User: An arginine on a helix of the target, a DUF1905 domain-containing protein, pairs with two aspartates of this antibody Fv.

Target: MEETYRFTSELYRWSERASDTWYFVDVPAEESDEIRDRPRMPRGFGSIRVEATIGGTTWRTSIFPGRERYALPVKRAVREAEGVEPGEPVEVVIRTLD

Starting Fv: VH: EVQLVESGGGLVQPGGSLRLSCAASGFTFSDFSMNWVRQAPGKGLEWVGQIKNKPEDYTTHYAESVKGRFTISRDDSKNSLYLQMNSLKTEDTAVYYCARLTTDQDDPRSYWGQGTTVTVSS VL: DIVMTQTPLSLSVTPGQPASISCKSSQSLVNRIGFTALNWVLQKPGQSPQRLIYEASTRDSGVPDRFSGSGSGTDFTLKISRVEAEDVGVYYCMQDRKGITFGQGTKLEIK

Computed backbone of the complex, before any changes:
């Protein structure tokens, strides 16, 4: 699958004043550039639908464009199933669906 | 079915105090930041303030117009949000809404209550 | 504070015709991770507000596809492709990047 990316990144907490707490891993800059450079139909403000895998858990979500890196949200059900905590390196596979 | 039900509105004189309540049901209340938004008669929406959830230590934030006079609190065991309003002014006259406004990572839905009316008049 | 400016403030539309509402923020609404904190809220006559669109272009569940949001980091547009009688009300843009602020509202009426 030519649109599959594997990487390890730190799980982190994120919130801004108005938002609830979110948990993310960043897609590294090189993989983010490759994803950004592939032609696709524009969607919203550049979010890309993906199928993500951490450990034995696979789910569908979107990655959000950051300054240099996409951010992959890691929902509570996945964090609990895989026992991952903020500050830990996490091995991630994503497959783009667009 | 999600519901947010405000109560405690009424008529109060300038300088007085009033406490509003909001009862939440149909979602895990403790997971979400909660907000108060008001609307003066014939006017637009104005954010009053918010209280964060437990991971953010229940911190509060307020619009400048109410800072120091209003206090937001919550009781997660009762699924309830509160607004304590002190030193009320005539410009505080409004319908007050309880609202879940910001998107959550796992549940992006937004909800508003029906509102409760506060009238500050001599 | 991030100031939200809407235009027009009032709009009168023949049923079946398109409508467009503009919203401009005083600062970029794109946060550090690329999330765009721009929302569209409708208040129908006699009702509580309800959100239509979040993250600038994502429709809430149950919102008809005749509603669409678009824009960039400071300039946003809500479009209704064919206005219906049930679309009457006041439309607000709302930012939730730094605190929460609303635009002034745009009253949509049917001719």
């Amino acid at each position: 699958m030519e649109e599959t990316y594997r990487f390890t990144s730190e799980l982190y907490r994120w919130s801004e004043r108005a938002s609830d707490t979110w948990y993310f891993v960043d897609v590294p800059a090189e993989e983010s550039d490759e994803i950004r450079d592939r032609p696709r139909m524009p969607r919203g403000f550049g979010s890309i639908r993906v199928e993500a895998t951490i450990g034995g858990t696979t789910w569908r979500t979107s990655i959000f464009p950051g300054r240099e890196r996409y951010a992959l949200p890691v929902k509570r059900a996945v964090r609990e199933a895989e026992g991952v905590e903020p500050g830990e390196p996490v091995e991630v596979v994503i497959r783009t669906l667009d | 079915e999600v519901q947010l039900v405000e109560s405690g509105g009424g008529l109060v004189q300038p300088g007085g105090s009033l406490r509003l309540s909001c009862a939440a049901s149909g979602f895990t209340f403790s997971d979400f930041s909660m907000n108060w938004v008001r609307q003066a008669p014939g006017k637009g929406l104005e954010w009053v303030g918010q209280i964060k959830n437990k991971p953010e230590d229940y911190t509060t934030h307020y619009a400048e117009s109410v800072k120091g006079r209003f206090t937001i609190s919550r009781d997660d065991s009762k699924n309830s949000l509160y607004l304590q309003m002190n030193s009320l002014k005539t410009e505080d006259t409004a319908v007050y809404y309880c609202a879940r406004l910001t998107t959550d990572q796992d549940d992006p839905r937004s909800y508003w209550g029906q509102g409760t009316t506060v009238t500050v008049s001599s | 504070d991030i100031v939200m400016t809407q235009t027009p403030l009032s709009l009168s539309v023949t049923p079946g015709q398109p409508a467009s509402i503009s919203c401009k923020s005083s600062q970029s609404l794109v946060n550090r991770i690329g999330f765009t904190a721009l929302n569209w809220v409708l208040q129908k006559p006699g009702q509580s507000p309800q959100r239509l669109i979040y993250e600038a272009s994502t429709r809430d569940s149950g919102v008809p596809d005749r509603f669409s949001g678009s824009g960039s980091g400071t300039d946003f547009t809500l479009k209704i492709s064919r206005v219906e009688a049930e679309d009457v009300g006041v439309y607000y843009c709302m930012q939730d990047r730094k605190g929460i602020t609303f635009g002034q509202g745009t009253k949509l009426e049917i001719k």

How should I read the trials?

Expert: That arginine is target R76, with each chain numbered sequentially rather than by an antibody scheme. All structures and binding changes here are computed predictions, not observations. Each trial is compared with the parent sequence, the best design so far, and its edits carry forward only if it ranks higher.

User: Does the heavy D106I variant hold the target more tightly?

Expert: Seemingly not; its predicted grip loosens. This CDR-H3 aspartate rests against target K75 and R76, making a salt bridge with R76 and a hydrogen bond to its backbone. An isoleucine side chain can do neither, a plausible cause, though the variant cannot be placed reliably.

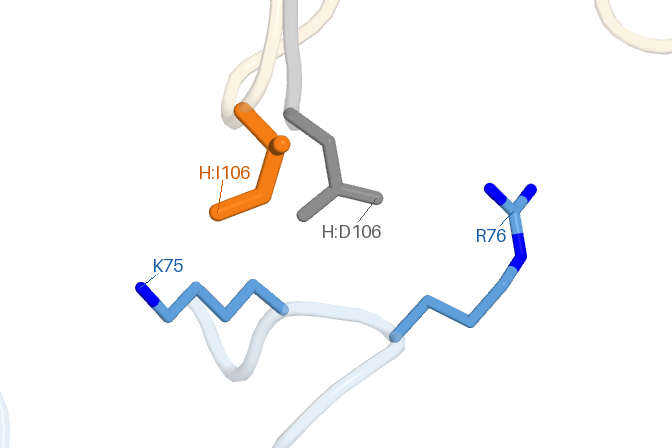
Heavy D106I overlaid on the parent pose near target K75 and R76, with the old side chain gray, the new one orange and target residues blue. Dashes in these pictures mark polar contacts in a single prediction; the text goes by what most predictions agree on, which may be fewer bonds.

User: Were the binder to carry heavy D31G, how would it fare?

Expert: Likely on par with the parent sequence. Glycine in CDR-H1 gives up a salt bridge and only grazes target R76, suggesting that the two aspartates are not equally important.

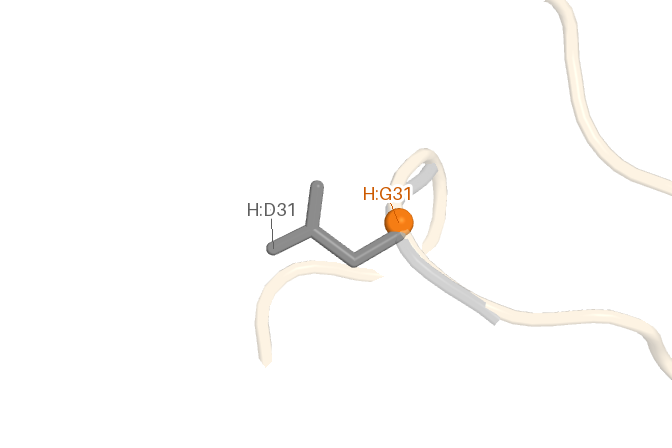
Heavy D31G, with the old binder overlaid on the new pose and no target residue near enough to draw.

User: Would heavy T102K with heavy T103F bind more weakly or more strongly?

Expert: More weakly, the prediction says. In CDR-H3, heavy T102 lies against target S19, and heavy T103 skims target D20. Larger side chains may crowd that target loop, but the new pose is uncertain and neither edit can be blamed alone.

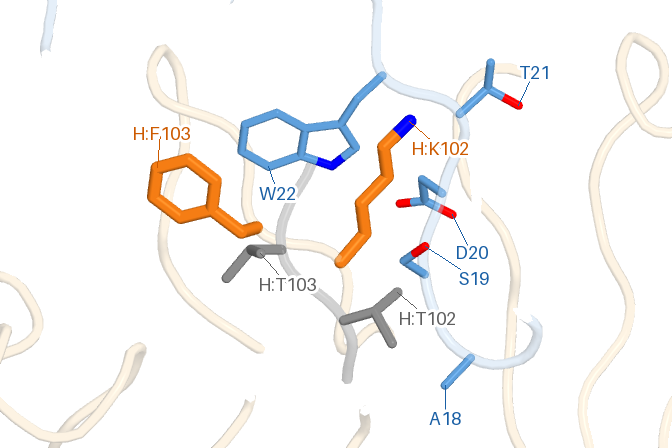
Heavy T102K and T103F overlaid on the parent pose, beside target A18 through W22.

User: If the heavy Q105W variant were made, would it lose grip?

Expert: Yes, its grip is expected to loosen. The CDR-H3 glutamine leans on target W22 and hydrogen-bonds to the backbone of target Y23. No dependable pose emerges for tryptophan, which may be too bulky to fit and keep that bond.

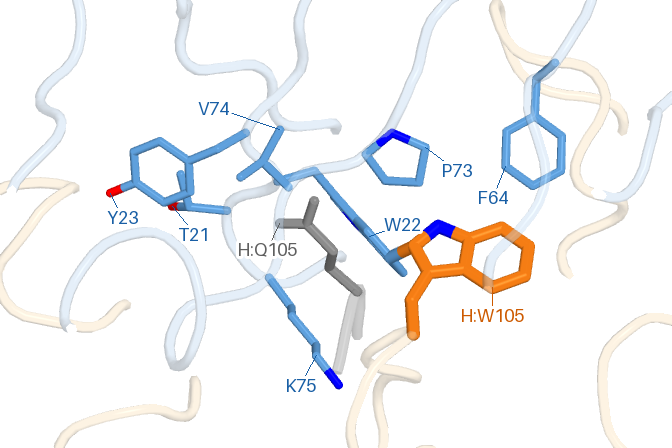
Heavy Q105W among target W22, Y23, P73 and K75.

User: Is light I33F likely to make the binder stickier?

Expert: Yes, it is predicted to be stickier. This CDR-L1 position keeps its contacts with target W14 and F24 and now reaches target A71, while heavy T102 gains a hydrogen bond to target D20. A broad ring probably covers this aromatic patch better than isoleucine. Light I33F joins the parent sequence.

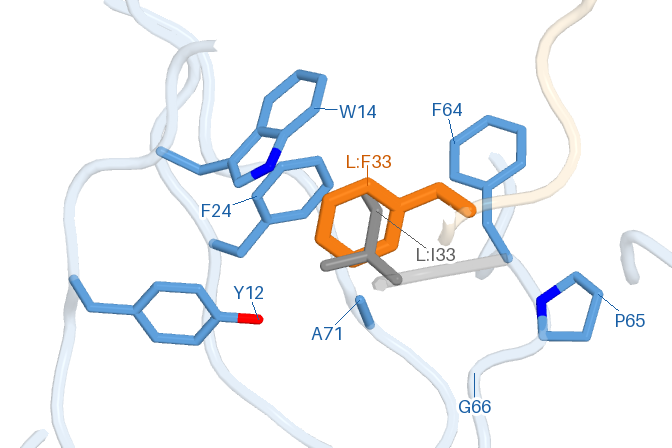
Light I33F beside target W14, F24 and A71.

User: Does heavy D106G with light R32S hold on more tightly?

Expert: Seemingly not; the modelled grip loosens greatly, and no trustworthy pose remains. Light R32 only brushes target Y12, W14, E16 and P65, whereas heavy D106 bonds to target R76. Given heavy D106I, losing the aspartate is the likelier cause, though this trial cannot separate the edits.

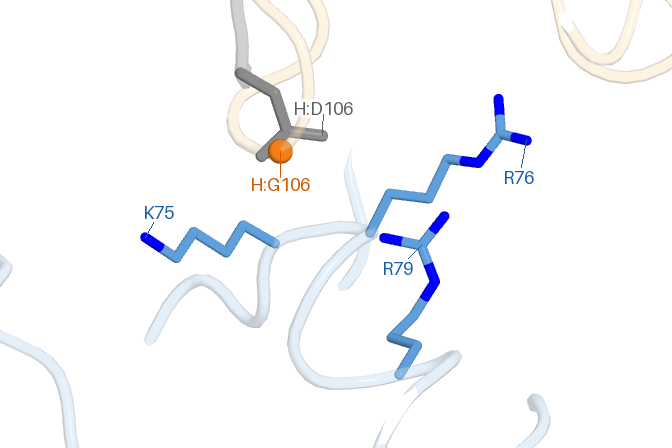
Heavy D106G beside target K75, R76 and R79.

User: How would the binder fare with heavy P55W?

Expert: Likely worse than the parent sequence. The CDR-H2 proline's backbone hydrogen-bonds to target R13, whereas tryptophan simply lies against that arginine. Heavy D106 gains a salt bridge with target R79, apparently too little compensation. Proline may hold the loop in a shape that suits the hydrogen bond.

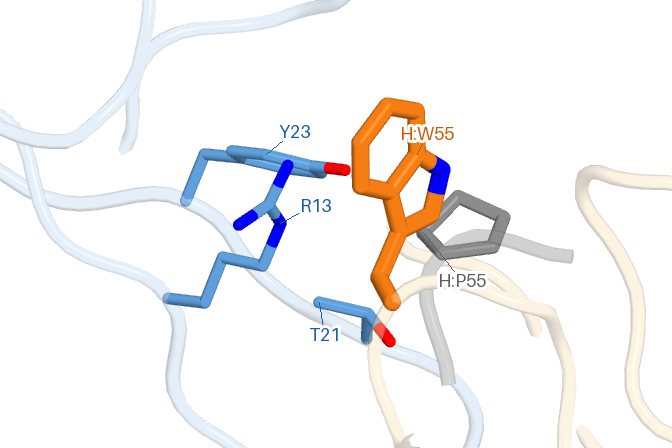
Heavy P55W near target R13, T21 and Y23.

User: Would heavy Q105L bind more weakly or more strongly?

Expert: Weaker binding is predicted. Leucine keeps the contacts with target W22 and P73 but loses the bond to the target Y23 backbone. Elsewhere, heavy S33 lets go of target D20, and heavy K52 trades a backbone bond at target E16 for one at A18. New salt bridges, from light R32 to target E16 and light E55 to target R17, seem not to cover the losses.

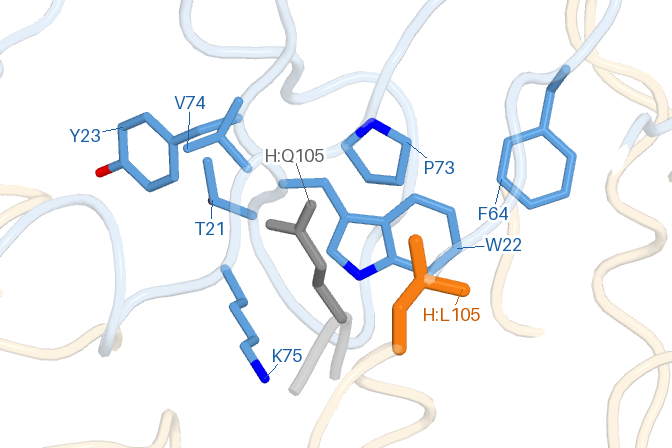
Heavy Q105L among target W22, Y23 and P73.

User: If heavy K52Y and light R32F were combined, would the binder lose grip?

Expert: Yes, its computed grip loosens sharply. Heavy K52, in CDR-H2, hydrogen-bonds to the backbone of target E16, R17 and S19, while light R32 makes only glancing contact. Tyrosine probably cannot gather backbone carbonyls as lysine's ammonium group does. The pose is unresolved, however, and either edit could contribute.

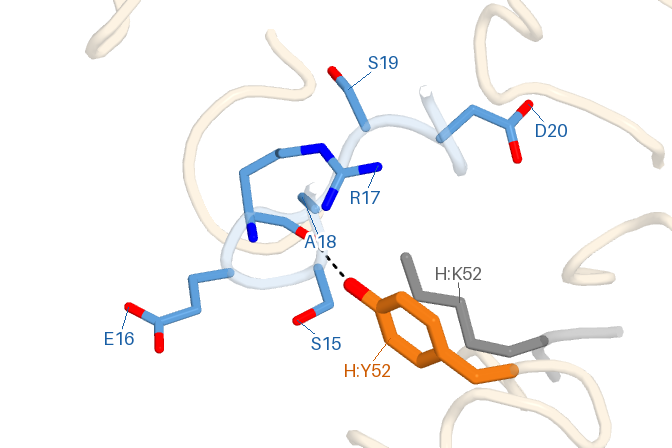
Heavy K52Y beside target S15 through D20.

User: Is heavy L101I with heavy Q105L likely to make it stickier?

Expert: Yes, stickier by prediction, and both edits enter the parent sequence. Heavy L105 gives up the target Y23 bond but contacts target K75 as well as W22 and P73. Heavy position 101, previously without a steady contact, just grazes target S19. Hydrogen bonds appear from the heavy T103 backbone to target W22 and from heavy D106 to the target A77 backbone. Light F35 reaches target W14, while heavy T102 leaves target A18 and S19.

Since heavy Q105L alone fares worse, heavy L101I makes the difference in this pairing, perhaps by reshaping CDR-H3. Its effect by itself is unknown.

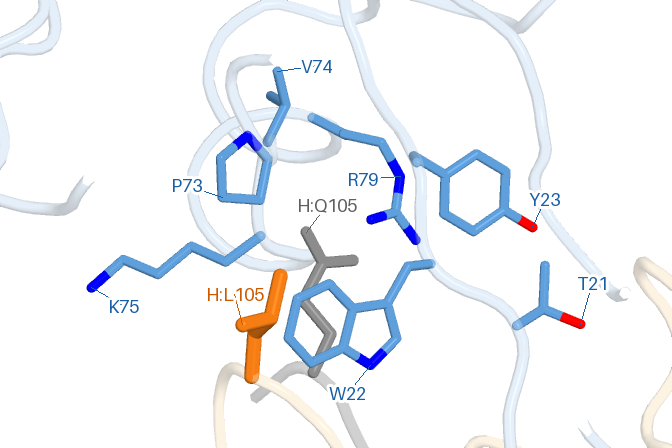
Heavy Q105L beside target W22, P73 and K75.

User: Does heavy L105E with light G34M hold on more tightly?

Expert: Seemingly not; the predicted hold weakens. Glutamate keeps leucine's contacts and adds a hydrogen bond to target T61, and methionine settles on target F45, which glycine scarcely reaches. However, heavy T103 loses its bond to target W22. Target D20 gains a bond to the heavy D104 backbone but sits close to the like-charged light D96. Repulsion or a partly buried glutamate may outweigh the gains, though neither edit is isolated.

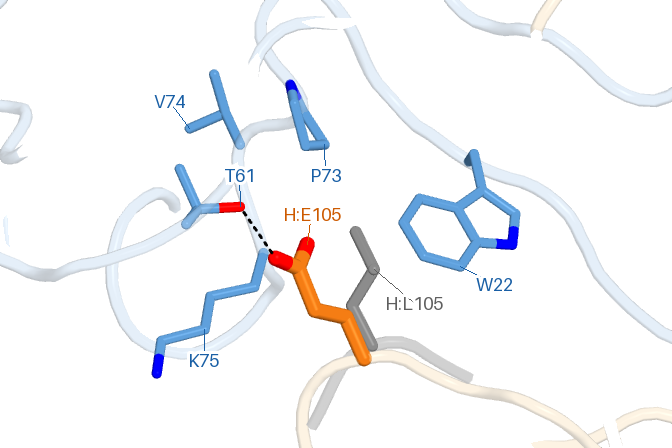
Heavy L105E among target W22, T61, P73 and K75.

User: Were the binder to carry light R32S and light F33Y, how would it fare?

Expert: Likely level with the parent sequence, which stays as it is. Serine keeps only a faint touch on target P65. Tyrosine retains target W14, F24 and A71, adds F64, P65 and G66, and hydrogen-bonds to target Y12. These richer contacts do not explain the flat result.

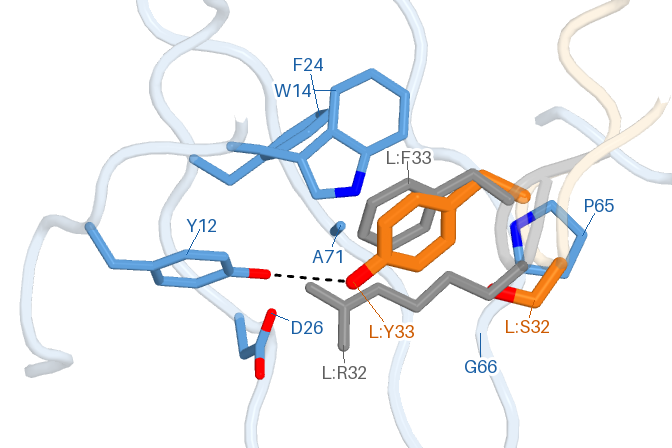
Light F33Y and R32S near target Y12, W14, F24 and P65.

User: Would heavy E56D with light A37G bind more weakly or more strongly?

Expert: Probably neither; predicted binding is roughly equal. The shorter CDR-H2 acid keeps the salt bridge with target R13 and the hydrogen bond to target T21, losing only its packing there. Glycine drops a marginal contact with target R17. Preserving the polar bonds may be enough.

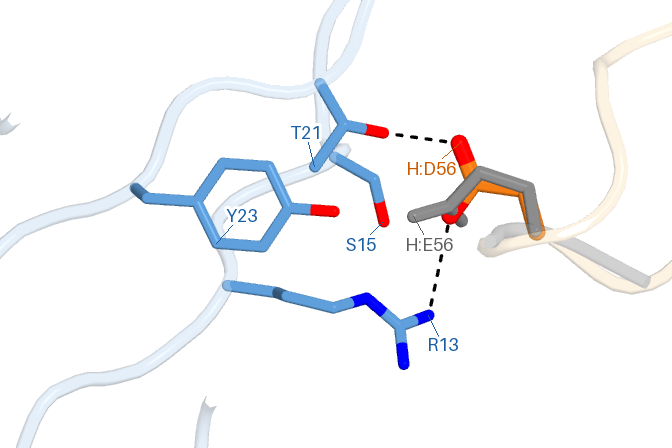
Heavy E56D near target R13, S15, T21 and Y23.

User: With heavy F32M and light N31F, would it lose grip?

Expert: No, its modelled grip stays about the same. Either residue at heavy 32 hardly reaches target R76. Light F31 keeps asparagine's contact with target W14 and adds target E16 and R17, yet the pair brings no clear benefit.

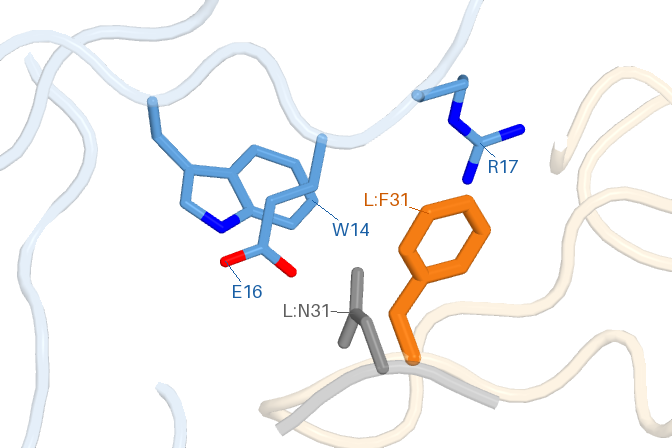
Light N31F beside target W14, E16 and R17.

User: Is light N31L with light I100F likely to make it stickier?

Expert: Yes, it is expected to be stickier, and both edits are kept. Leucine contacts target R17 as well as W14. In CDR-L3, phenylalanine lies against target A18 and S19, where isoleucine only skims A18. The backbones of heavy D104 and light R32 gain hydrogen bonds to target D20 and E16 respectively, while light F33 leaves target W14. The pair may enclose the target loop more snugly, but the credit cannot be divided.

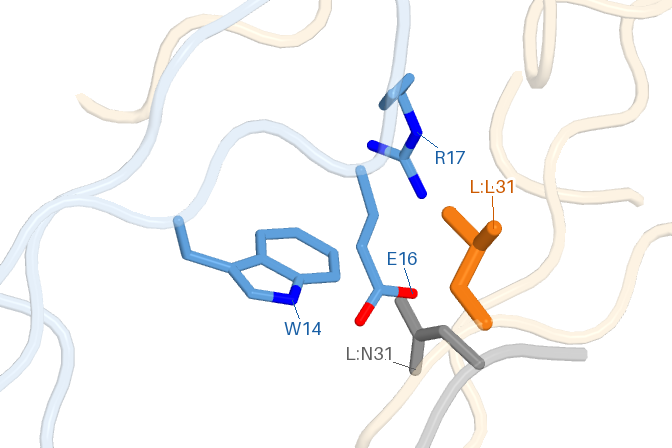
Light N31L beside target W14, E16 and R17.

User: Which design ranks highest overall?

Expert: The one carrying heavy L101I and Q105L with light N31L, I33F and I100F. It is predicted to bind far better than the start, with a confidently modelled interface.

Its sequence: VH: EVQLVESGGGLVQPGGSLRLSCAASGFTFSDFSMNWVRQAPGKGLEWVGQIKNKPEDYTTHYAESVKGRFTISRDDSKNSLYLQMNSLKTEDTAVYYCARITTDLDDPRSYWGQGTTVTVSS VL: DIVMTQTPLSLSVTPGQPASISCKSSQSLVLRFGFTALNWVLQKPGQSPQRLIYEASTRDSGVPDRFSGSGSGTDFTLKISRVEAEDVGVYYCMQDRKGFTFGQGTKLEIK

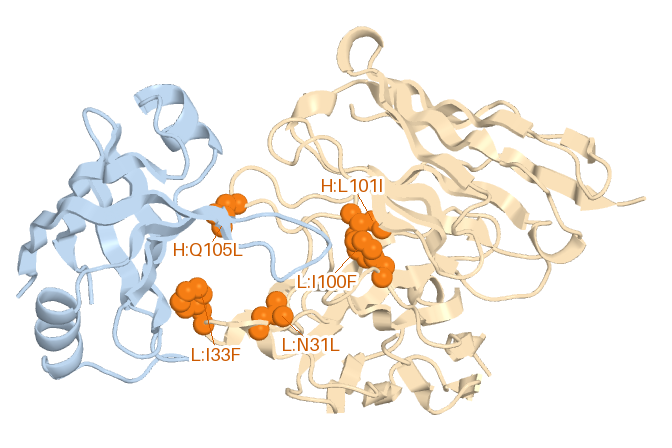
The whole final complex, with the target pale blue, the binder pale orange and side chains that differ from the start as orange spheres.

User: What does this target want from a binder?

Expert: The predictions favor aspartate at heavy 106 against target K75 and R76, lysine at heavy 52 for the target loop's backbone, and proline at heavy 55 with an acid at heavy 56 facing target R13. They favor aromatic rings at light 33 and 35 over target W14, W22, F24 and F64, and leucine at light 31 together with phenylalanine at light 100 around target R17 to S19. Leucine suits heavy 105 when heavy 101 is isoleucine; without that partner, glutamine does better.

They argue against tryptophan at heavy 55 or 105, enlarging heavy 102 and 103 together, and combining glutamate at heavy 105 with methionine at light 34. Extra contacts alone do not ensure better predicted binding, especially when they cost a hydrogen bond involving the backbone.